The target is a SpoIIAA-like protein from Desulfobaculum bizertense. Its binding site is mostly helical, with aromatic and aliphatic side chains interspersed with a few polar ones.

Target sequence: MIERIVLPQNSEALAFRICEKVTKEEYLDVVRPAAEEAFSGDKKIPLFIEVEPGTSFEVAALFEDSFVALKFHGKISRAAFVADEAWIKNTVSVVKTVLRIDAQTFPHEQRLDAIQWVTQ

Starting nanobody (VHH): EVQLQASGGGLVQAGGSLRLSCAASRSISNAFLSGWYRQAPGKQRELVASIFGGGLALYPDSVKGRFAISRDNAENTVYLQMNSLKPEDTAVYYCNTIDPPGRVFWGQGTQVTVSS

Predicted complex (target, then binder):
């Protein structure tokens, strides 16, 4: 499940909460429209993603267009990932390294720190 | 559990090629992500290639156009083709894979040495 959320103190940030199982349909219905709207201007946008423990991805959801960072990496100011699981940390490291995004992973107990960091 | 065995390293002259193999003890056809990393003496381990379950491959600029990652599901093996090797590619190379539950497994390293 993917839910678009609004961060305090920055209504222009693109933010999602992710839990349970992520499907291709959820990407097409939730993430893609929101990203196209948020990244339509010239201004760099903060990206905030919260991944709950036990979240998994449908293999069909791993197609090229599912990776917002690939299409819009030049329009991302900072990316914060709130997650506790090692595979998320590994995935963020890959995306950060390849796309040269200023990205950081925060444990759930540091959610407020992540919001402050990503909105600066 | 997945056991990973990295192999194919060795000594090669600058401009040469090597192919590294990362053999898995079980099927990796549904792996979420597999990757190759390297660590030179006194440096941190760094990513050199990754491949997602859907076949998307990503490379940092330092190796883009020279290295190619691939996956052979029939052999349960992830490959790294390294071309146009440079002395700065000298390192111990490691592979990893992430299974469907999200568990991360690492292979033992294989030494690659590129002489000038």
């Amino acid at each position: 499940m993917i839910e678009r959320i609004v961060l305090p103190q920055n209504s222009e940030a693109l933010a999602f909460r992710i839990c349970e199982k992520v499907t291709k349909e959820e990407y097409l219905d939730v993430v893609r429209p929101a990203a196209e709207e948020a990244f339509s201007g010239d201004k760099k946008i903060p990206l905030f993603i919260e991944v709950e423990p036990g979240t998994s991805f449908e293999v069909a959801a791993l197609f090229e267009d599912s990776f917002v960072a690939l299409k819009f990496h030049g329009k991302i100011s900072r990316a914060a990932f709130v997650a506790d699981e090692a595979w998320i940390k590994n995935t963020v490291s890959v995306v950060k390294t390849v796309l040269r995004i200023d990205a950081q992973t925060f444990p759930h107990e540091q959610r407020l720190d992540a919001i402050q960091w990503v909105t600066q | 559990e997945v056991q990973l065995q990295a192999s194919g390293g060795g000594l090669v002259q600058a401009g040469g090629s090597l192919r590294l193999s990362c053999a898995a003890s079980r099927s990796i056809s549904n792996a979420f992500l597999s990757g190759w990393y390297r660590q030179a003496p006194g440096k941190q381990r760094e990513l050199v290639a990754s491949i997602f379950g859907g076949g998307l491959a990503l490379y940092p600029d330092s190796v883009k156009g020279r290295f190619a990652i691939s996956r052979d599901n029939a052999e349960n093996t992830v490959y790294l083709q390294m071309n146009s090797l440079k002395p700065e590619d000298t390192a111990v190379y490691y592979c990893n894979t992430i299974d469907p539950p999200g568990r991360v497994f690492w292979g033992q390293g294989t030494q690659v040495t590129v002489s000038s």

All structures and binding effects described here are computed, and however reasonable they seem, none has been measured. Numbering is sequential along each chain.

Initially, binder F32 in CDR1 lies against target F57, L62, W87 and T91. CDR2 covers a patch including target F67, L70, V94 and V98, while CDR3 meets A86, W87 and N90. From the framework, Y37 hydrogen-bonds to target N90 and D61 forms a salt bridge with target R100. Each variant carries substitutions in the binder and is compared with its parent, the best design so far.

## Variant 1: G102P

G102P, in CDR3, is computed to be favorable. Glycine only grazes target W87, whereas proline rests against it, and neighboring binder P101 gains contact with target L62 and W87. Proline probably adds nonpolar surface and stiffens the loop. Although binder F32 and F52 lose some contacts, this variant becomes the parent.

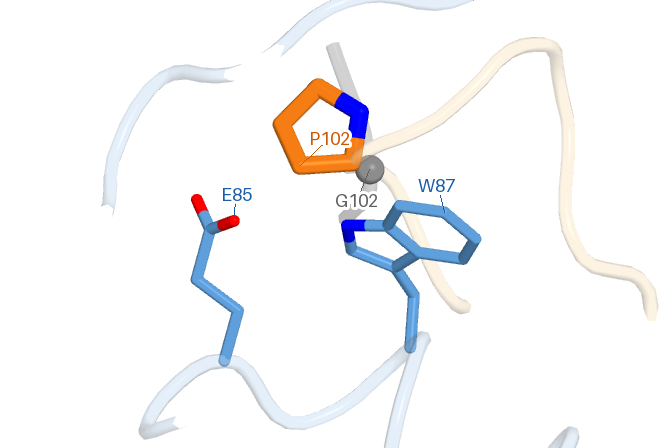
G102P beside target E85 and W87, with the old side chain gray, the new one orange and target residues blue. Only one of the repeated predictions is pictured each time, with dashes for its possible hydrogen bonds; a bond that most other predictions lack is treated as absent in the text.

## Variant 2: L56I

L56I, in CDR2, leaves predicted affinity essentially unchanged. Both isomers merely brush target S66, so moving the branch point seems to matter little. The parent is retained.

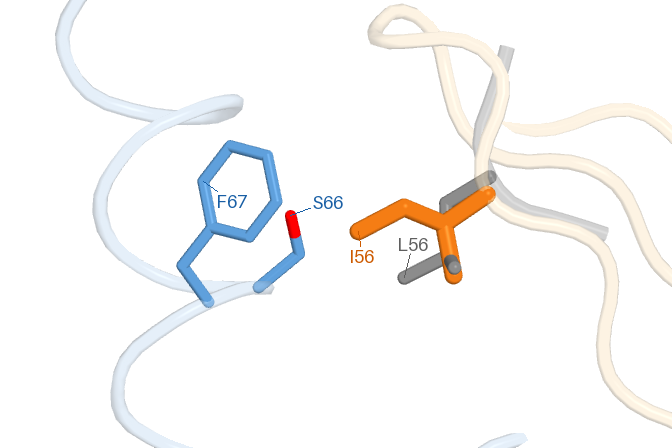
L56I beside target S66 and F67.

## Variant 3: F32I

With F32I in CDR1, predicted affinity decreases sharply. The parent's phenylalanine sits against target L62 and T91, but the variant has no reliable binding pose. A smaller, branched side chain may be unable to fill the space of the flat ring.

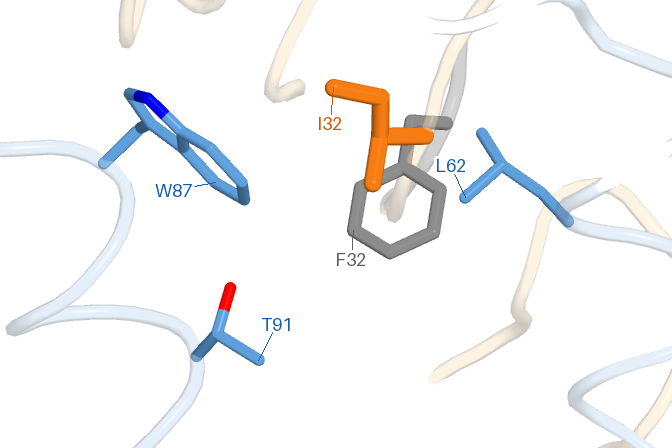
F32I with target L62, W87 and T91.

## Variant 4: I98R

The CDR3 substitution I98R makes the nanobody far less likely to bind, by the model. Isoleucine contacts target W87 and N90; with arginine, the complex cannot be placed with confidence. A long, charged side chain is probably hard to bury here.

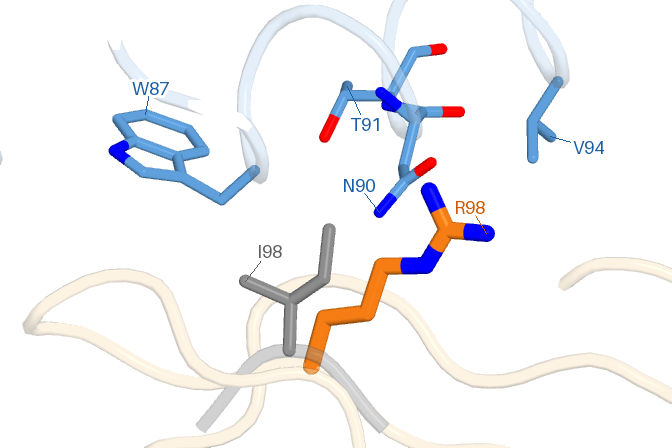
I98R with target W87, N90, T91 and V94.

## Variant 5: I98V

I98V is computed to be strongly unfavorable. Valine still touches target W87 and N90, but binder Y37 loses its hydrogen bond to N90, and binder P101 loses target L62. Removing a single methylene group apparently disturbs the surrounding fit, so I98 stays.

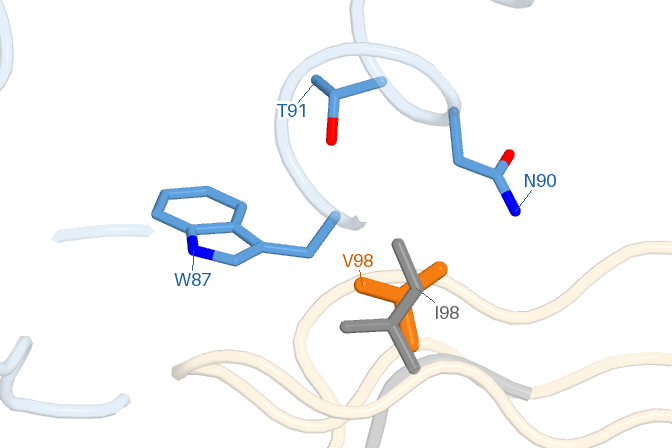
I98V with target W87, N90 and T91.

## Variant 6: G53P and G54A

Combining G53P and G54A in CDR2 greatly decreases predicted affinity. Both glycines lightly touch target F63 in the parent, and the variant yields no dependable pose. The pair may restrict the loop's backbone, but their separate effects are unknown.

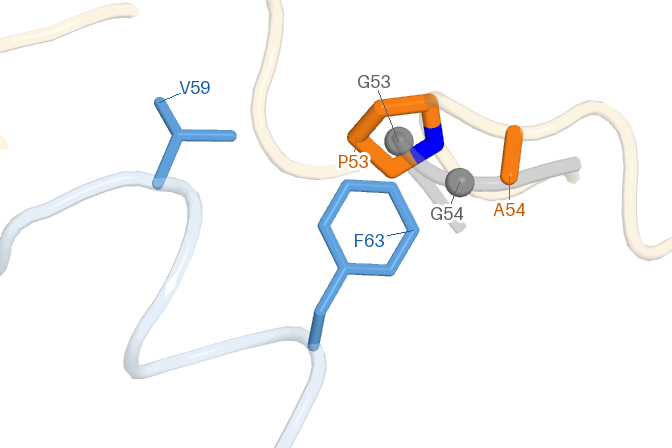
G53P and G54A near target V59 and F63.

## Variant 7: L58S

By the model, a nanobody with L58S in CDR2 is much less likely to bind. Leucine makes a hydrophobic contact with target V98, and no convincing complex emerges with serine, which is probably too short and polar to replace it.

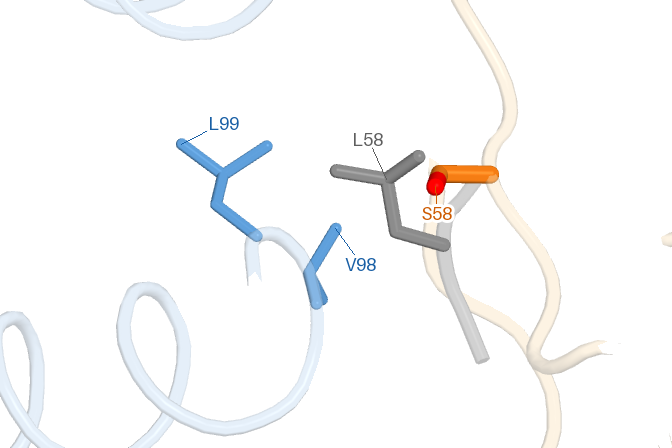
L58S near target V98 and L99.

## Variant 8: L58R

L58R also decreases predicted affinity steeply. The contact with target V98 gives way to an uncertain pose. Arginine has ample reach, suggesting that length cannot make up for leucine's nonpolar character and shape.

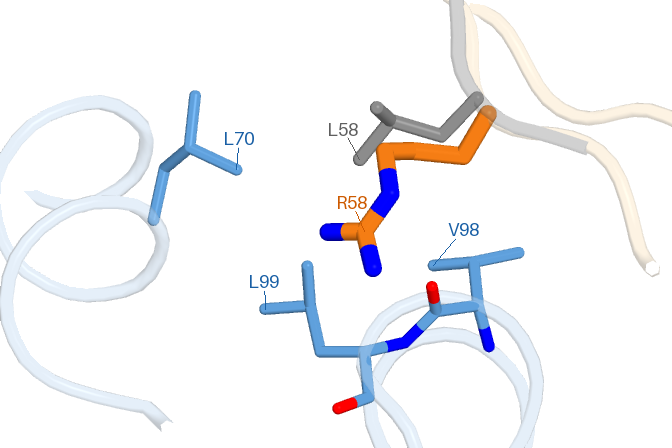
L58R laid onto the parent's pose, with target L70, V98 and L99.

## Variant 9: L58D

L58D is computed to be highly unfavorable, again without a reliable pose. A carboxylate would be costly to desolvate beside target V98. Neutral polar, positive and negative replacements thus all point to a hydrophobic requirement, and L58 is kept.

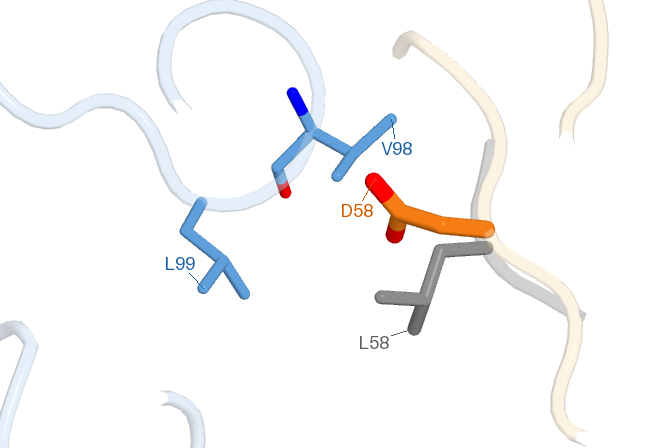
L58D laid onto the parent's pose, with target V98 and L99.

## Variant 10: F32N

F32N leaves the nanobody far less likely to bind, by the model. No trustworthy pose remains once the ring that meets target L62 and T91 is removed. Asparagine, like isoleucine, presumably offers too little flat surface.

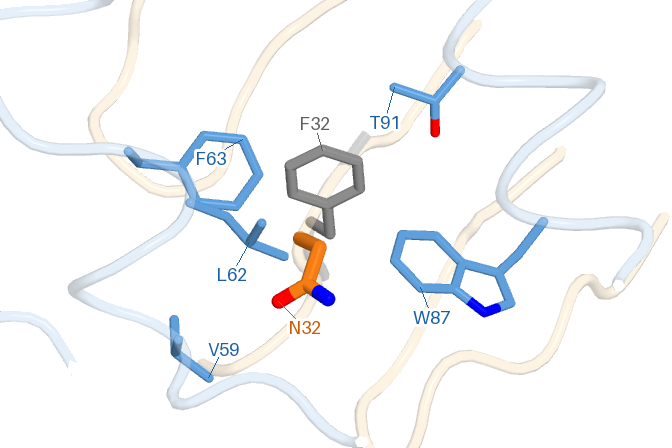
F32N with target V59, L62, F63, W87 and T91.

## Variant 11: G54K

Predicted affinity increases with G54K in CDR2. Where glycine scarcely reaches target F63, lysine lies against it, plausibly using its methylene chain. Binder F52 gains target V94 and binder V104 gains target A86, while binder P101 loses target L62 and W87. Position 54 evidently need not be glycine, and K54 joins P102 in the parent.

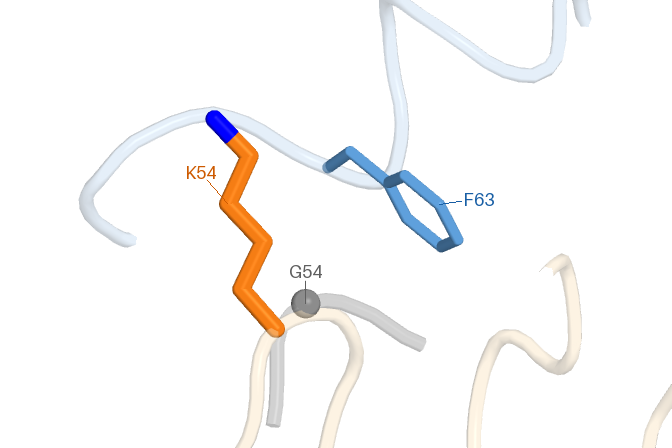
G54K beside target F63.

## Variant 12: L33S and P102D

Together, L33S in CDR1 and P102D in CDR3 are computed to be very unfavorable. In the parent, L33 contacts target T91 and V94, and P102 contacts target W87. Neither polar replacement holds a stable contact, the pose shifts, and binder Y37 and N96 lose their hydrogen bonds to target N90. Lost hydrophobic packing is a likely cause, though neither substitution can be blamed alone.

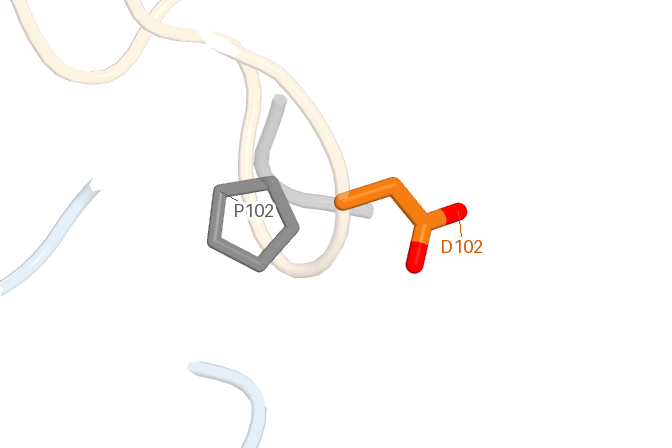
P102D, with the parent laid onto the new pose and no target residue near enough to draw.

## Variant 13: F52Y

F52Y, in CDR2, causes a large decrease in predicted affinity. Phenylalanine nestles against target V94 and V95; tyrosine instead hydrogen-bonds to the backbone of target L62. Binder F32 gains target F57 but loses T91, and binder L33 loses target T91 and V94. The new bond apparently cannot repay the lost packing.

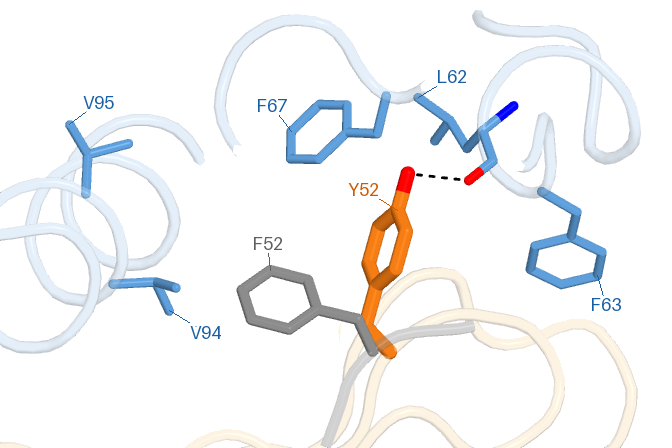
F52Y with target L62, F63, F67, V94 and V95.

## Variant 14: F32V

F32V is computed to be strongly unfavorable. In the current parent, the ring contacts target L62, F67 and T91, whereas valine gives no credible pose. This agrees with the inference from isoleucine and asparagine that position 32 needs a large, flat side chain.

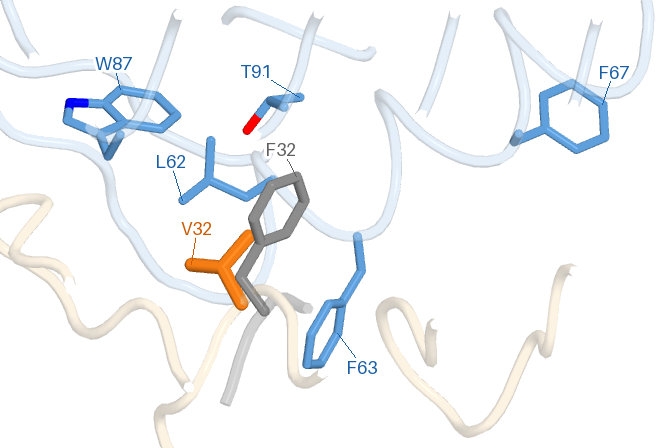
F32V with target L62, F63, F67, W87 and T91.

## Variant 15: F32Y and P100D

With F32Y in CDR1 and P100D in CDR3, the nanobody is more likely to bind, by the model. Tyrosine keeps target L62 and T91, exchanges F67 for F63, and hydrogen-bonds to S66. Aspartate touches target V59, as proline does in the parent. Keeping the ring while adding a polar bond may explain the gain, but neither substitution is tested alone. Both are carried forward.

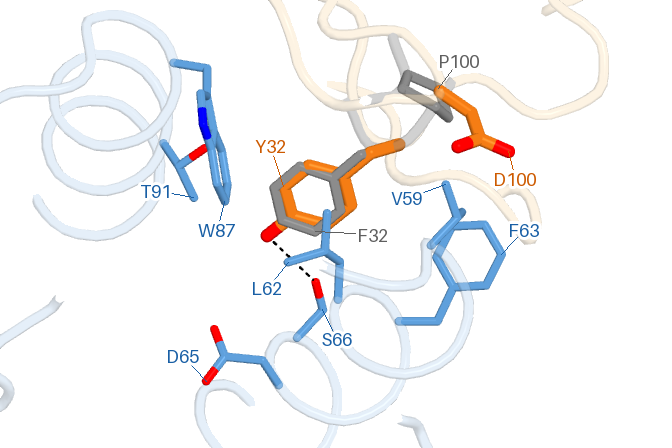
F32Y and P100D among target residues including V59, L62, F63, S66 and T91.

## Variant 16: K54Y

K54Y increases predicted affinity. Tyrosine preserves lysine's contact with target F63, adds F67 and hydrogen-bonds to S66. Meanwhile, binder Y32 gives up its own bond to S66 and gains contact with target V59. Because the hydrogen bond simply changes partners, added aromatic packing is the likelier source of the gain. This variant becomes the parent.

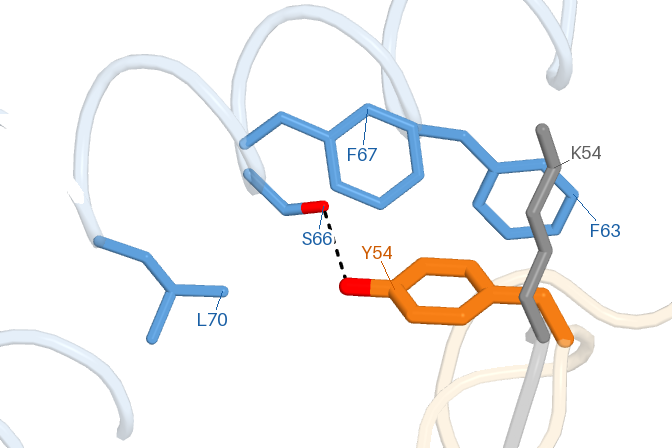
K54Y with target F63, S66, F67 and L70.

## Variant 17: Y54N

Y54N is computed to be unfavorable. Asparagine still meets target F63 and F67 but lacks the hydrogen bond to S66, and binder P102 loses target L62. The shorter amide probably cannot match tyrosine's reach or surface, so Y54 remains.

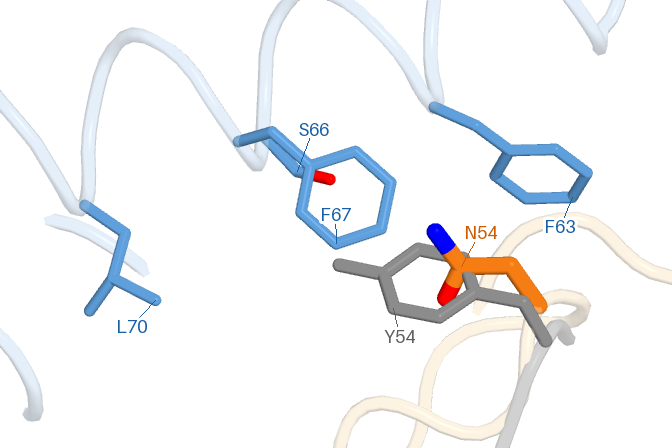
Y54N with target F63, S66, F67 and L70.

## The resulting design

The best design is variant 16, which carries F32Y, G54Y, P100D and G102P. Its predicted affinity is far higher than that of the starting nanobody, and its interface is modelled with confidence.

Final sequence: EVQLQASGGGLVQAGGSLRLSCAASRSISNAYLSGWYRQAPGKQRELVASIFGYGLALYPDSVKGRFAISRDNAENTVYLQMNSLKPEDTAVYYCNTIDDPPRVFWGQGTQVTVSS

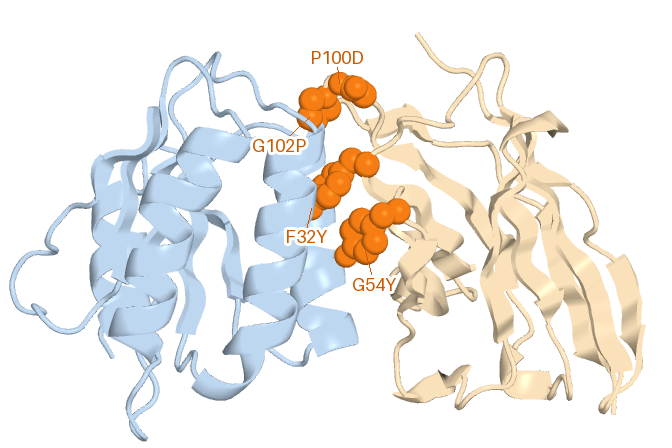
The final complex, with the target pale blue, the binder pale orange and side chains that differ from the start as orange spheres.

For this target, the predictions favor aromatic side chains at binder positions 32 and 54. Tyrosines there together cover target V59, L62, F63, F67 and T91 and supply a hydrogen bond to S66. They also favor well-fitted nonpolar residues nearby: binder I98 and P102 against target W87, L58 against target V98, phenylalanine at position 52 and, less certainly, L33 against target V94. The polar links from binder Y37 and N96 to target N90, and from binder D61 to target R100, appear in the final model but are not tested directly.

The predictions argue against smaller, nonaromatic residues at binder position 32, polar or charged residues at 58, valine or arginine at 98, and tyrosine at 52. The pairs G53P with G54A and L33S with P102D are also disfavored. Added polar groups seem to suit this surface best when the hydrophobic packing around them is preserved.